Client: The target is a type II toxin-antitoxin system RelE/ParE family toxin from an Acidobacteriota bacterium.

Target sequence: MSYSLVYLPGAVRDLRKLPEDVAERARRGLERLARDPELGNRLAELLAGFWSYRVGDYRIMYQLRRRELLVLVVMIGHRRAIYERARGPRVSQANLSGSHARPSSPGGAM

Starting nanobody: QVQLQESGGGLVQAGGSLRLSCAASGSPIGDAYVGWYRQAPGKQREFVAISDPKEAFIAGSVKGRFTISRDNAKNTVYLQMNSLEPEDTAVYYCNVFIRLNLYWGQGTQVTVSA

This is the structural model for those sequences.
């Protein structure tokens, strides 16, 4: 079952900013996600409802819209920064705190 | 709540032009992120053009031939399609992303004959 990729403009800008070798790997990763969107990891807590797919030191953050067969690509960024970006005011995190920077893995790699 | 209605599709010969319109109601599109996607039979819906207030991004396969624009006074998004090719045949969908919600139109058929 193949999913359609839908992009927020910020995700396209993110992709353009990546080093070329990372950008190529990210595009291939997006093609894989279109075929199997559950290859990523589900995020928890304040980022519940989002998924993250690893591309080296970078992450593709997306929503999976199963009823519509869509992968909504929200942002792409370095693992050290992307989860703080995702929890910013734009995600409507009325009470987001900085203590939940990592998805469900204390001290693990981001 | 937000409703989108596409129009302007139809049958056109290769080399021709069409302008698609996407009229929004229920909320102003304002500074929303807007886009056009297309879906040919048996294929995935694919990116054609998207924009925010700063800039537009056009898919490589249609760059130089298609242009996205908006008219906030008419609450409408446009896709100008020039130099159409048979491979452009698809149902075209507009979308808007407003207040963290993604809204789609119901689509308009574009058929390009050789």
């Amino acid at each position: 079952m193949s999913y359609s990729l839908v992009y927020l403009p910020g995700a396209v800008r993110d992709l353009r900013k990546l080093p070329e070798d990372v950008a190529e790997r990210a595009r291939r990763g997006l093609e894989r996600l279109a075929r199997d969107p559950e290859l990523g990891n589900r995020l928890a807590e304040l980022l519940a409802g989002f998924w993250s797919y690893r591309v080296g030191d970078y992450r593709i953050m997306y929503q999976l819209r199963r009823r519509e067969l869509l992968v909504l690509v929200v942002m792409i960024g370095h693992r050290r920064a992307i989860y703080e970006r995702a929890r910013g005011p734009r995600v409507s995190q009325a009470n987001l705190s900085g203590s939940h920077a990592r998805p469900s893995s204390p001290g693990g790699a981001m | 709540q937000v409703q989108l209605q596409e129009s302007g599709g139809g049958l056109v010969q290769a080399g021709g032009s069409l302008r698609l319109s996407c009229a929004a109601s229920g909320s102003p599109i304002g500074d929303a992120y807007v886009g056009w996607y297309r879906q040919a039979p048996g294929k995935q819906r694919e990116f054609v053009a998207i924009s925010d207030p700063k800039e537009a991004f056009i898919a490589g396969s249609v760059k130089g031939r298609f242009t996205i624009s908006r008219d906030n006074a008419k609450n409408t998004v446009y896709l100008q399609m020039n130099s159409l090719e048979p491979e452009d045949t698809a149902v075209y969908y507009c979308n808007v992303f407003i207040r963290l919600n993604l809204y789609w139109g119901q689509g308009t058929q574009v058929t390009v004959s050789a």

Consultant: All structures and outcomes here are computed, and none has been confirmed by experiment.

Client: Numbering each chain sequentially, the first step makes Asp52Glu and Phe57Tyr in the binder's CDR2. Asp52 rests on target Pro9 and forms a salt bridge with Arg13, while Phe57 covers Pro9, Val12, Arg13 and Arg16. Is that a gain or a loss for binding?

Consultant: A large predicted loss, so the starting design remains the baseline. No reliable pose emerges. Both edits are conservative, but a longer acid or an added hydroxyl may fit poorly against this target helix.

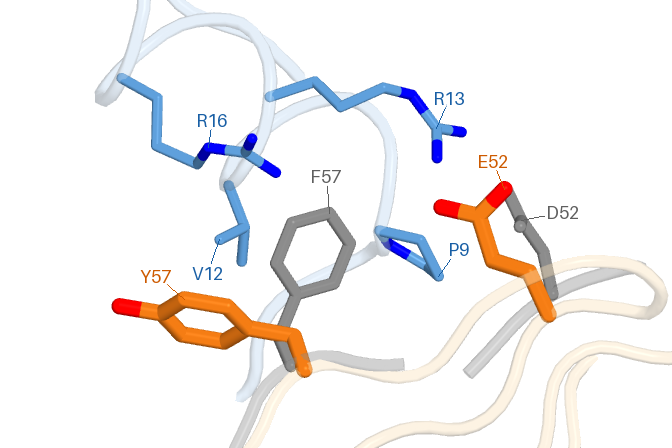
Asp52Glu and Phe57Tyr overlaid on the baseline pose near Pro9, Val12, Arg13 and Arg16, with old side chains gray, new ones orange and target residues blue. The close-ups each come from a single predicted structure, whose polar contacts are dashed; a bond that most other predictions lack is treated as absent in the text.

Client: Would you expect Phe57Asp with Phe97Trp to destabilise the complex? Phe57 covers that helix, and Phe97 in CDR3 lies against target Leu8.

Consultant: Yes, it is likely destabilised severely, and its arrangement becomes uncertain. Aspartate might seem suited to the target's arginines, but it gives up a broad nonpolar face. Tryptophan could also be too bulky beside Leu8.

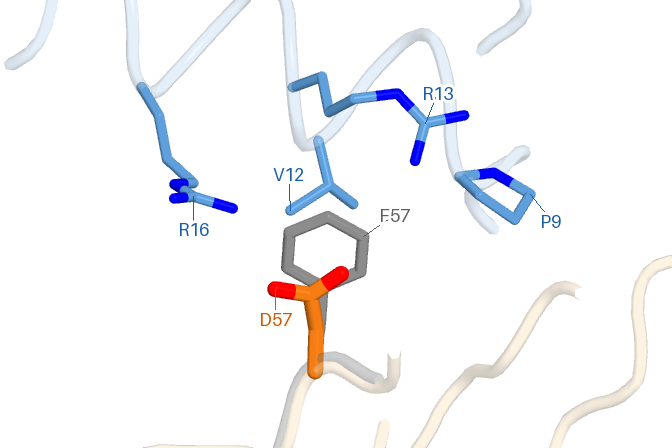
Phe57Asp overlaid on the baseline pose beside target Pro9, Val12, Arg13 and Arg16.

Client: How do Asp52Ala and Leu100Ala change affinity? Asp52 pairs with target Arg13, and Leu100 in CDR3 only grazes target Arg90, Val91 and Ser92.

Consultant: They probably lower it sharply, leaving no trustworthy pose. Removing the salt bridge is the likelier cause, since the leucine contributes so little contact, though the edits aren't separated.

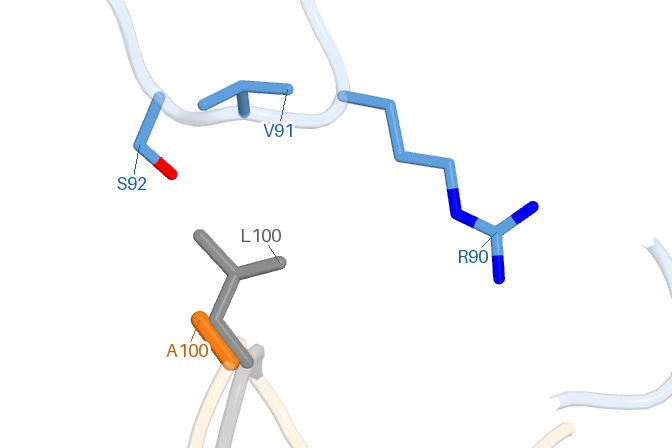
Leu100Ala overlaid on the baseline pose near target Arg90, Val91 and Ser92.

Client: Would Leu100Gly with Leu102Ile help the binder engage? Both CDR3 leucines make only glancing contact, Leu102 with target Val6, Arg65, Leu70 and Leu72.

Consultant: Yes, it should help greatly, and this becomes the baseline. The Gly100 backbone hydrogen-bonds to target Arg65 and Ser97, and Ile102 settles against Leu70. The loop may now sit closer, apparently outweighing the loss of binder Arg45's backbone bond to target Ser4 and binder Trp104's contact with Leu70.

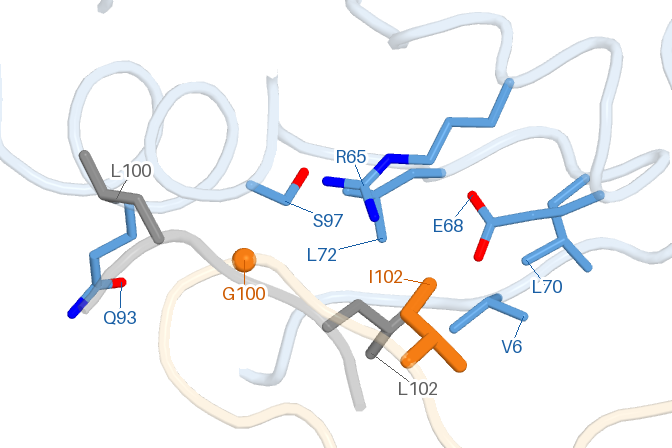
Leu100Gly and Leu102Ile among target Val6, Arg65, Leu70, Leu72 and Ser97.

Client: How should Tyr33Arg with Ser51Asn rank against the baseline? Tyr33 in CDR1 lies on target Leu8, Pro9 and Gln93, hydrogen-bonding to the last. Ser51 in CDR2 just brushes Pro9.

Consultant: Far below it in predicted binding, with no dependable placement. Arginine puts a charge where a ring meets nonpolar side chains, which is a plausible cause, but Asn51 may contribute.

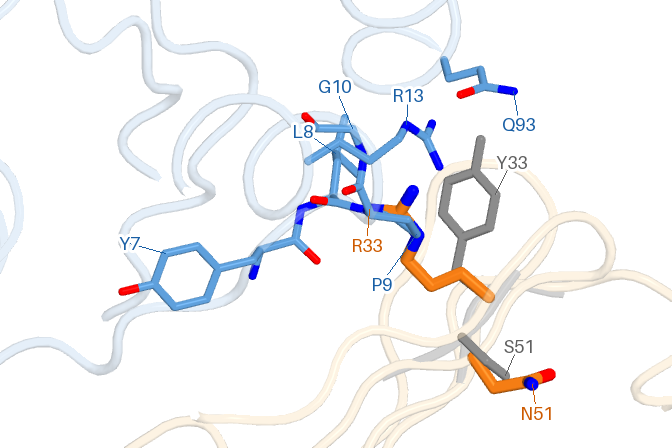
Tyr33Arg and Ser51Asn overlaid on the baseline pose near target Leu8, Pro9, Arg13 and Gln93.

Client: Is Glu55Ile with Phe57Tyr a gain or a loss? Glu55 in CDR2 forms a salt bridge with target Arg13, beside Phe57 on the helix.

Consultant: A predicted loss. Tyr57 keeps the ring's contacts, but Ile55 finds no lasting partner, and binder Asp52 also loses its bridge to Arg13. A new backbone bond from binder Ile58 to target Arg16 doesn't compensate. I infer that the acids work together to hold Arg13.

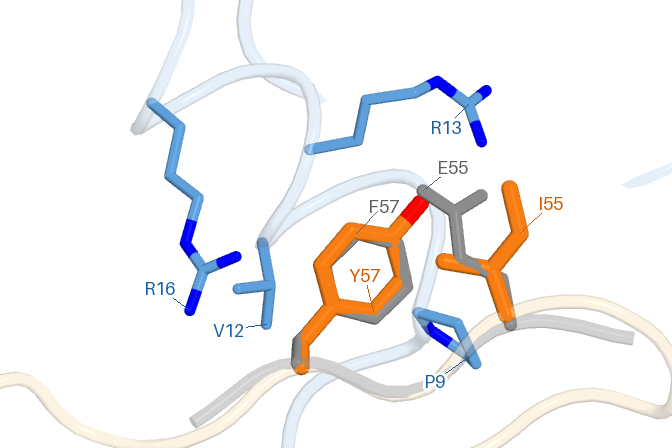
Glu55Ile and Phe57Tyr facing target Pro9, Val12, Arg13 and Arg16.

Client: Would Ile50Thr with Asn101Val destabilise the complex? Ile50 in CDR2 sits against target Tyr7 and Pro9, and Asn101 in CDR3 against Ser97.

Consultant: No, it is likely stabilised, and both edits join the baseline. Thr50 keeps only Pro9, while Val101 lightly touches target Arg65 and Ser97. These sparser contacts don't explain the improvement.

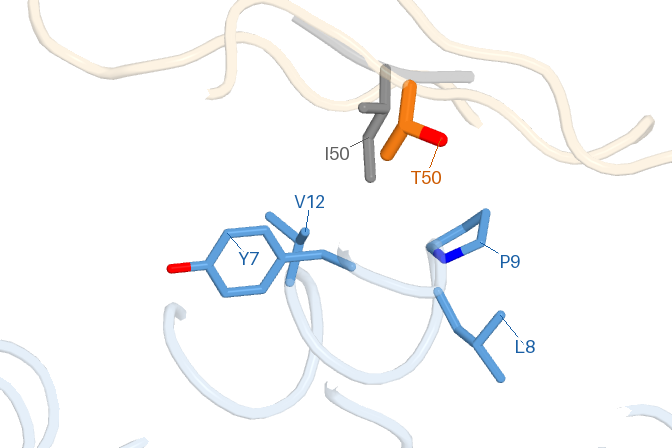
Ile50Thr beside target Tyr7, Leu8, Pro9 and Val12.

Client: What do Thr50Ser and Glu55Gly do to affinity? Thr50 contacts target Pro9, and Glu55 pairs with Arg13.

Consultant: They probably lower it greatly, and the pose becomes unreliable. Serine lacks threonine's methyl group, while glycine removes the acid and may loosen CDR2. Either could weaken the hold on the helix.

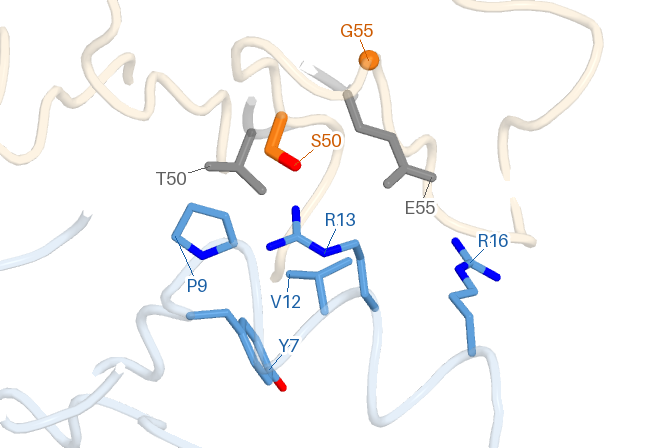
Thr50Ser and Glu55Gly near target Tyr7, Pro9, Val12, Arg13 and Arg16.

Client: Would Ala56Met with Tyr103Asn help engagement? Ala56 in CDR2 skims target Arg16, and Tyr103 in CDR3 has no consistent partner.

Consultant: No, predicted engagement seems unaffected, so the baseline stays. Neither new side chain holds on to the target, although binder Ile102 gains contact with target Arg65. Both positions probably lie outside the working surface.

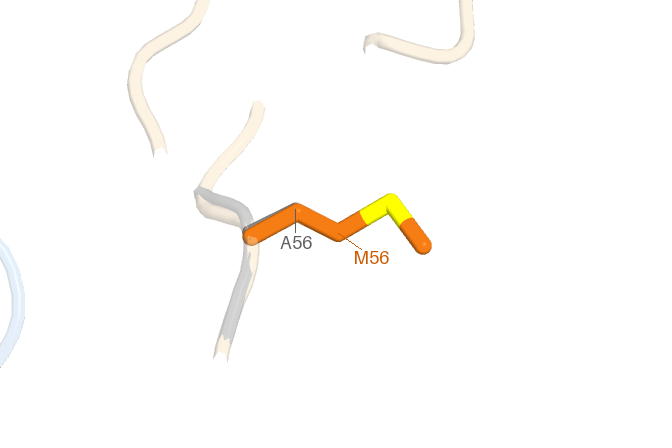
Ala56Met, with no target residue close enough to be drawn.

Client: Where should Asp52Asn with Phe57Lys rank? Asp52 meets target Pro9 and Arg13, and Phe57 spans the helix from Pro9 to Arg16.

Consultant: Far below the baseline in the predictions, without a credible pose. Removing an acid and adding a base beside target Arg13 and Arg16 plausibly turns attraction into repulsion, and the ring is lost too.

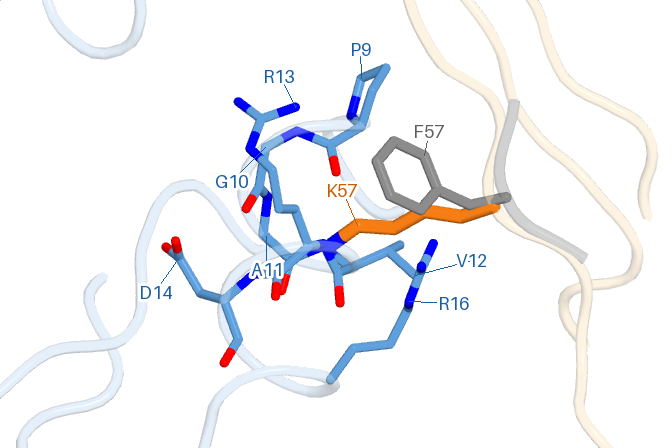
Phe57Lys overlaid on the baseline pose near target Pro9, Val12, Arg13 and Arg16.

Client: Would Asn95Glu with Tyr103Thr be a gain or a loss? Both are in CDR3, where Asn95 grazes target Val6 and Tyr103 has no regular contact.

Consultant: A large computed loss. The binder shifts, and neither new residue makes lasting contact. Since position 103 tolerates asparagine, I suspect the charge introduced near nonpolar Val6, though threonine isn't cleared.

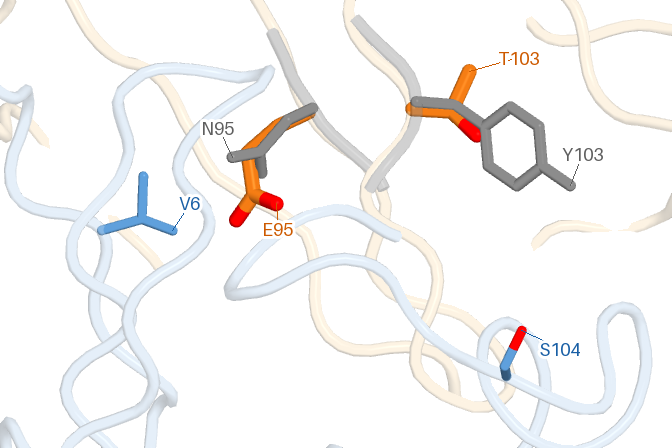
Asn95Glu and Tyr103Thr with target Val6 and Ser104.

Client: Would Gly100Asp with Ile102Trp destabilise the complex? Gly100's backbone bonds to target Arg65, Ser97 and the Gln93 backbone. In this baseline, Ile102 only brushes Val6, Arg65, Glu68, Leu70 and Leu72.

Consultant: Yes, it is likely destabilised badly. Asp100 keeps the backbone bond to Arg65 and adds a salt bridge. Trp102 presses on Val6, Leu8, Arg65, Leu70 and Leu72, and its backbone bonds to Glu68. But the pose moves, the bonds to Gln93 and Ser97 disappear, and binder Phe97 leaves Leu8 and Leu72. The tryptophan may be displacing a better-placed ring.

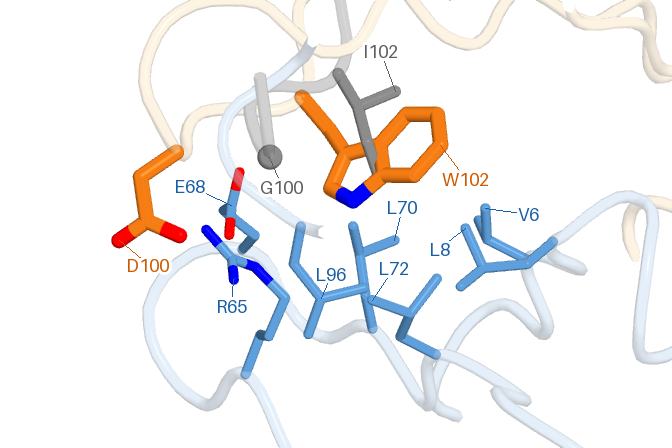
Gly100Asp and Ile102Trp among target Val6, Leu8, Arg65, Glu68, Leu70 and Leu72.

Client: How do Phe57Leu and Phe97Lys change affinity? Phe57 covers the helix, and Phe97 now nestles among target Leu8, Leu72, Gln93 and Ala94.

Consultant: They probably lower it a great deal. Leu57 no longer reaches Arg16. Lys97 keeps Leu8 and bonds to the Gln93 backbone, but loses Leu72 and Ala94 and brings positive charge near target Arg65. Both sites seem to prefer a ring, and binder Ile102 regaining Leu70 isn't enough.

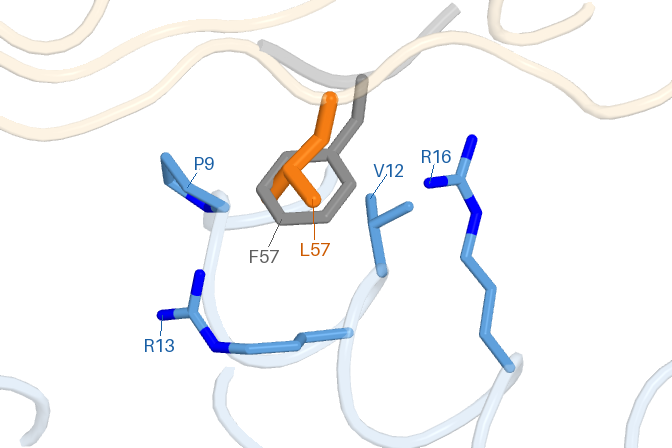
Phe57Leu against target Pro9, Val12, Arg13 and Arg16.

Client: Would Arg99Asp with Val101Asn help engagement? These CDR3 residues sit at the fringe, Arg99 near target Gln93, Leu96 and Ser97, and Val101 near Arg65 and Ser97.

Consultant: No, modelled engagement is about the same, and neither edit is kept. Both new residues still touch only lightly, and binder Ile58 gains a backbone bond to target Arg16. Even a charge reversal seems tolerable here. Restoring Asn101 without evident cost hints that Thr50 mattered more in the earlier gain.

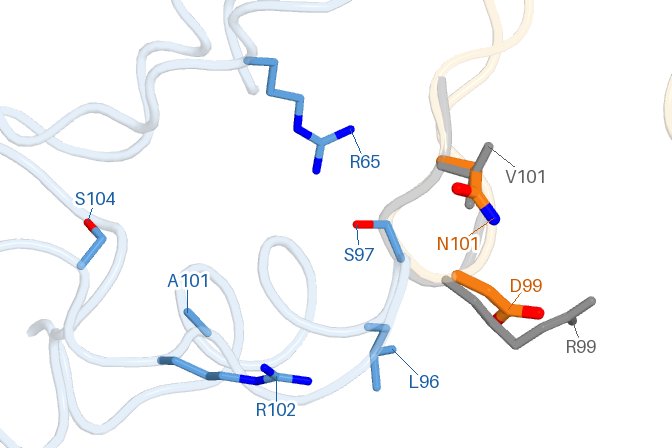
Arg99Asp and Val101Asn near target Arg65, Leu96 and Ser97.

Client: How should Thr50Ile with Gly100Gln rank? Thr50 rests on target Pro9, and Gly100's backbone bonds to Arg65, Gln93 and Ser97.

Consultant: Below the baseline in predicted binding. Ile50 touches target Tyr7, Pro9 and Val12, and binder Ile58 bonds to Arg16. Gln100 keeps the Arg65 bond and leans on target Asn95 and Leu96, but loses the Gln93 and Ser97 bonds. That loss could matter, or isoleucine may fit less well despite touching more.

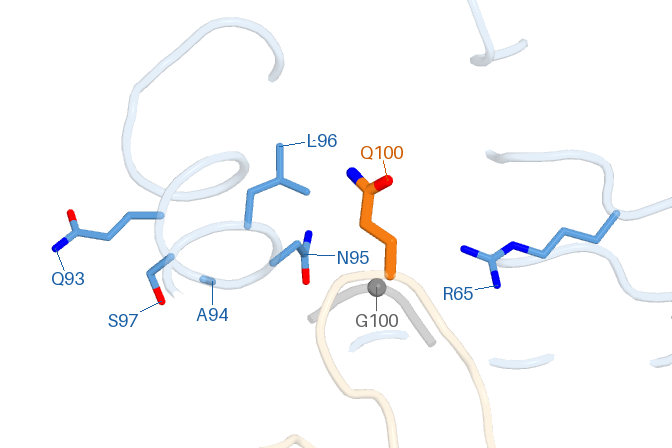
Gly100Gln near target Arg65, Gln93, Asn95, Leu96 and Ser97.

Client: Is Phe97Tyr with Ile102Thr a gain or a loss? Phe97 sits among target Leu8, Leu72, Gln93 and Ala94, while Ile102 skims the nearby strands.

Consultant: A predicted loss. Tyr97 trades its packing against Ala94 for a hydrogen bond to that residue's backbone, and Thr102 no longer reaches Val6 or Leu72. Added hydroxyls may suit this largely nonpolar patch poorly.

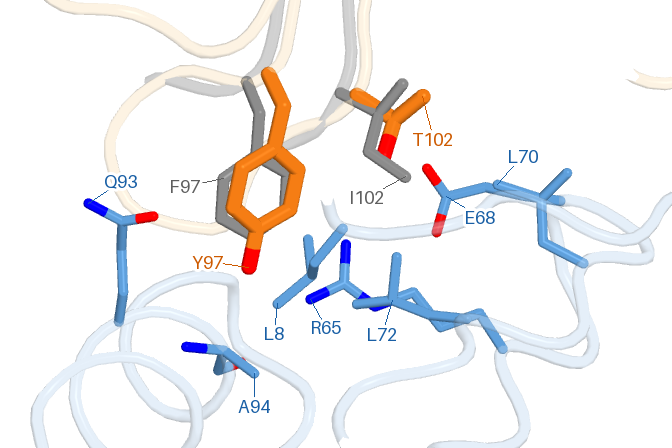
Phe97Tyr and Ile102Thr among target Leu8, Leu70, Leu72, Gln93 and Ala94.

Client: Would Ala32Leu with Tyr33Phe destabilise the complex? In CDR1, Ala32 has no lasting contact, while Tyr33 lies on target Leu8 and Pro9 and hydrogen-bonds to Gln93.

Consultant: Yes, it is likely destabilised considerably. Phe33 keeps Leu8 and Pro9 but cannot make the hydrogen bond, and binder Asp52 slips off Pro9. The hydroxyl may matter, though Leu32, which finds no partner, could be distorting the loop.

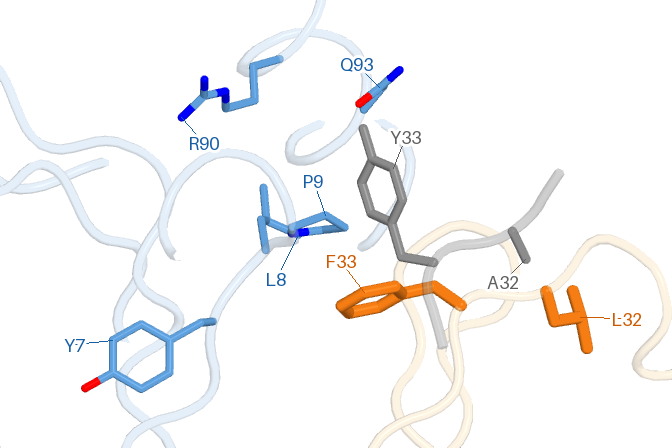
Ala32Leu and Tyr33Phe near target Leu8, Pro9, Arg90 and Gln93.

Client: How do Gly100Arg and Val101Ile change affinity? Gly100 bonds through its backbone to target Arg65, Gln93 and Ser97, and Val101 grazes Arg65 and Ser97.

Consultant: They probably leave it about unchanged, so the baseline stands. Arg100 keeps only the Arg65 bond but lies along target Leu96 and Ser97, which may compensate. Ile101 just brushes Arg65. Glycine therefore seems dispensable, and the bonds missing with Gln100 may not explain that step's loss.

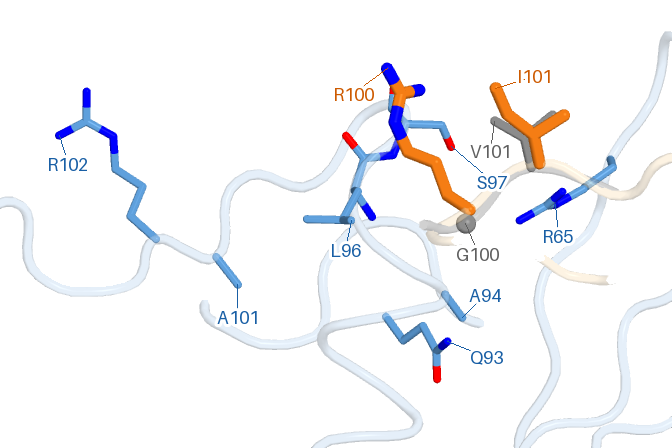
Gly100Arg and Val101Ile near target Arg65, Gln93, Leu96 and Ser97.

Client: Which design comes out best overall?

Consultant: The one carrying Ile50Thr, Leu100Gly, Asn101Val and Leu102Ile. Its predicted binding is far better than the start's, with a confidently modelled interface.

Final sequence: QVQLQESGGGLVQAGGSLRLSCAASGSPIGDAYVGWYRQAPGKQREFVATSDPKEAFIAGSVKGRFTISRDNAKNTVYLQMNSLEPEDTAVYYCNVFIRGVIYWGQGTQVTVSA

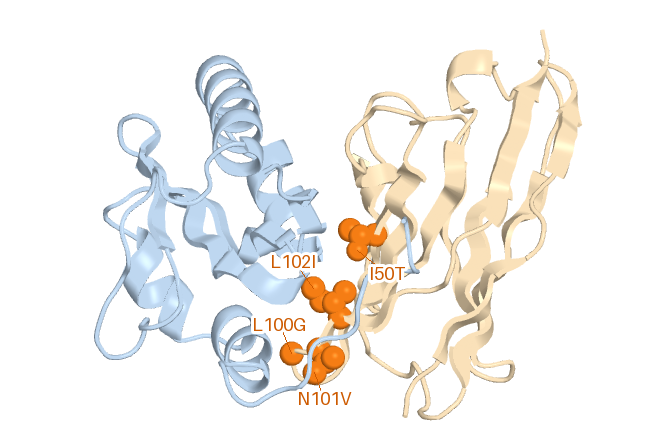
The whole final complex, with the target pale blue, the binder pale orange and side chains that differ from the start as orange spheres.

Client: What does this target want from a binder?

Consultant: The edits all come in pairs, so individual preferences are inferred. The predictions favor acids at binder positions 52 and 55, ideally Asp52 and Glu55, facing target Arg13, with Phe57 across the helix and Thr50 against Pro9. They favor Tyr33, whose ring covers Leu8 and Pro9 while its hydroxyl reaches Gln93, and Phe97 between Leu8 and Leu72.

Position 100 does well with its backbone bonded to target Arg65, as glycine or arginine, and position 102 with a moderate nonpolar side chain such as isoleucine. The binder's unedited framework also contributes, with Tyr37, Phe47 and Trp104 around target Val6 and Tyr7, and Gln44 bonding to Ser2. Binder positions 56, 99, 101 and 103 look more forgiving.

The predictions argue against removing the acids, putting charges in place of the rings or at binder position 95, and crowding position 102, even when an edit adds contacts.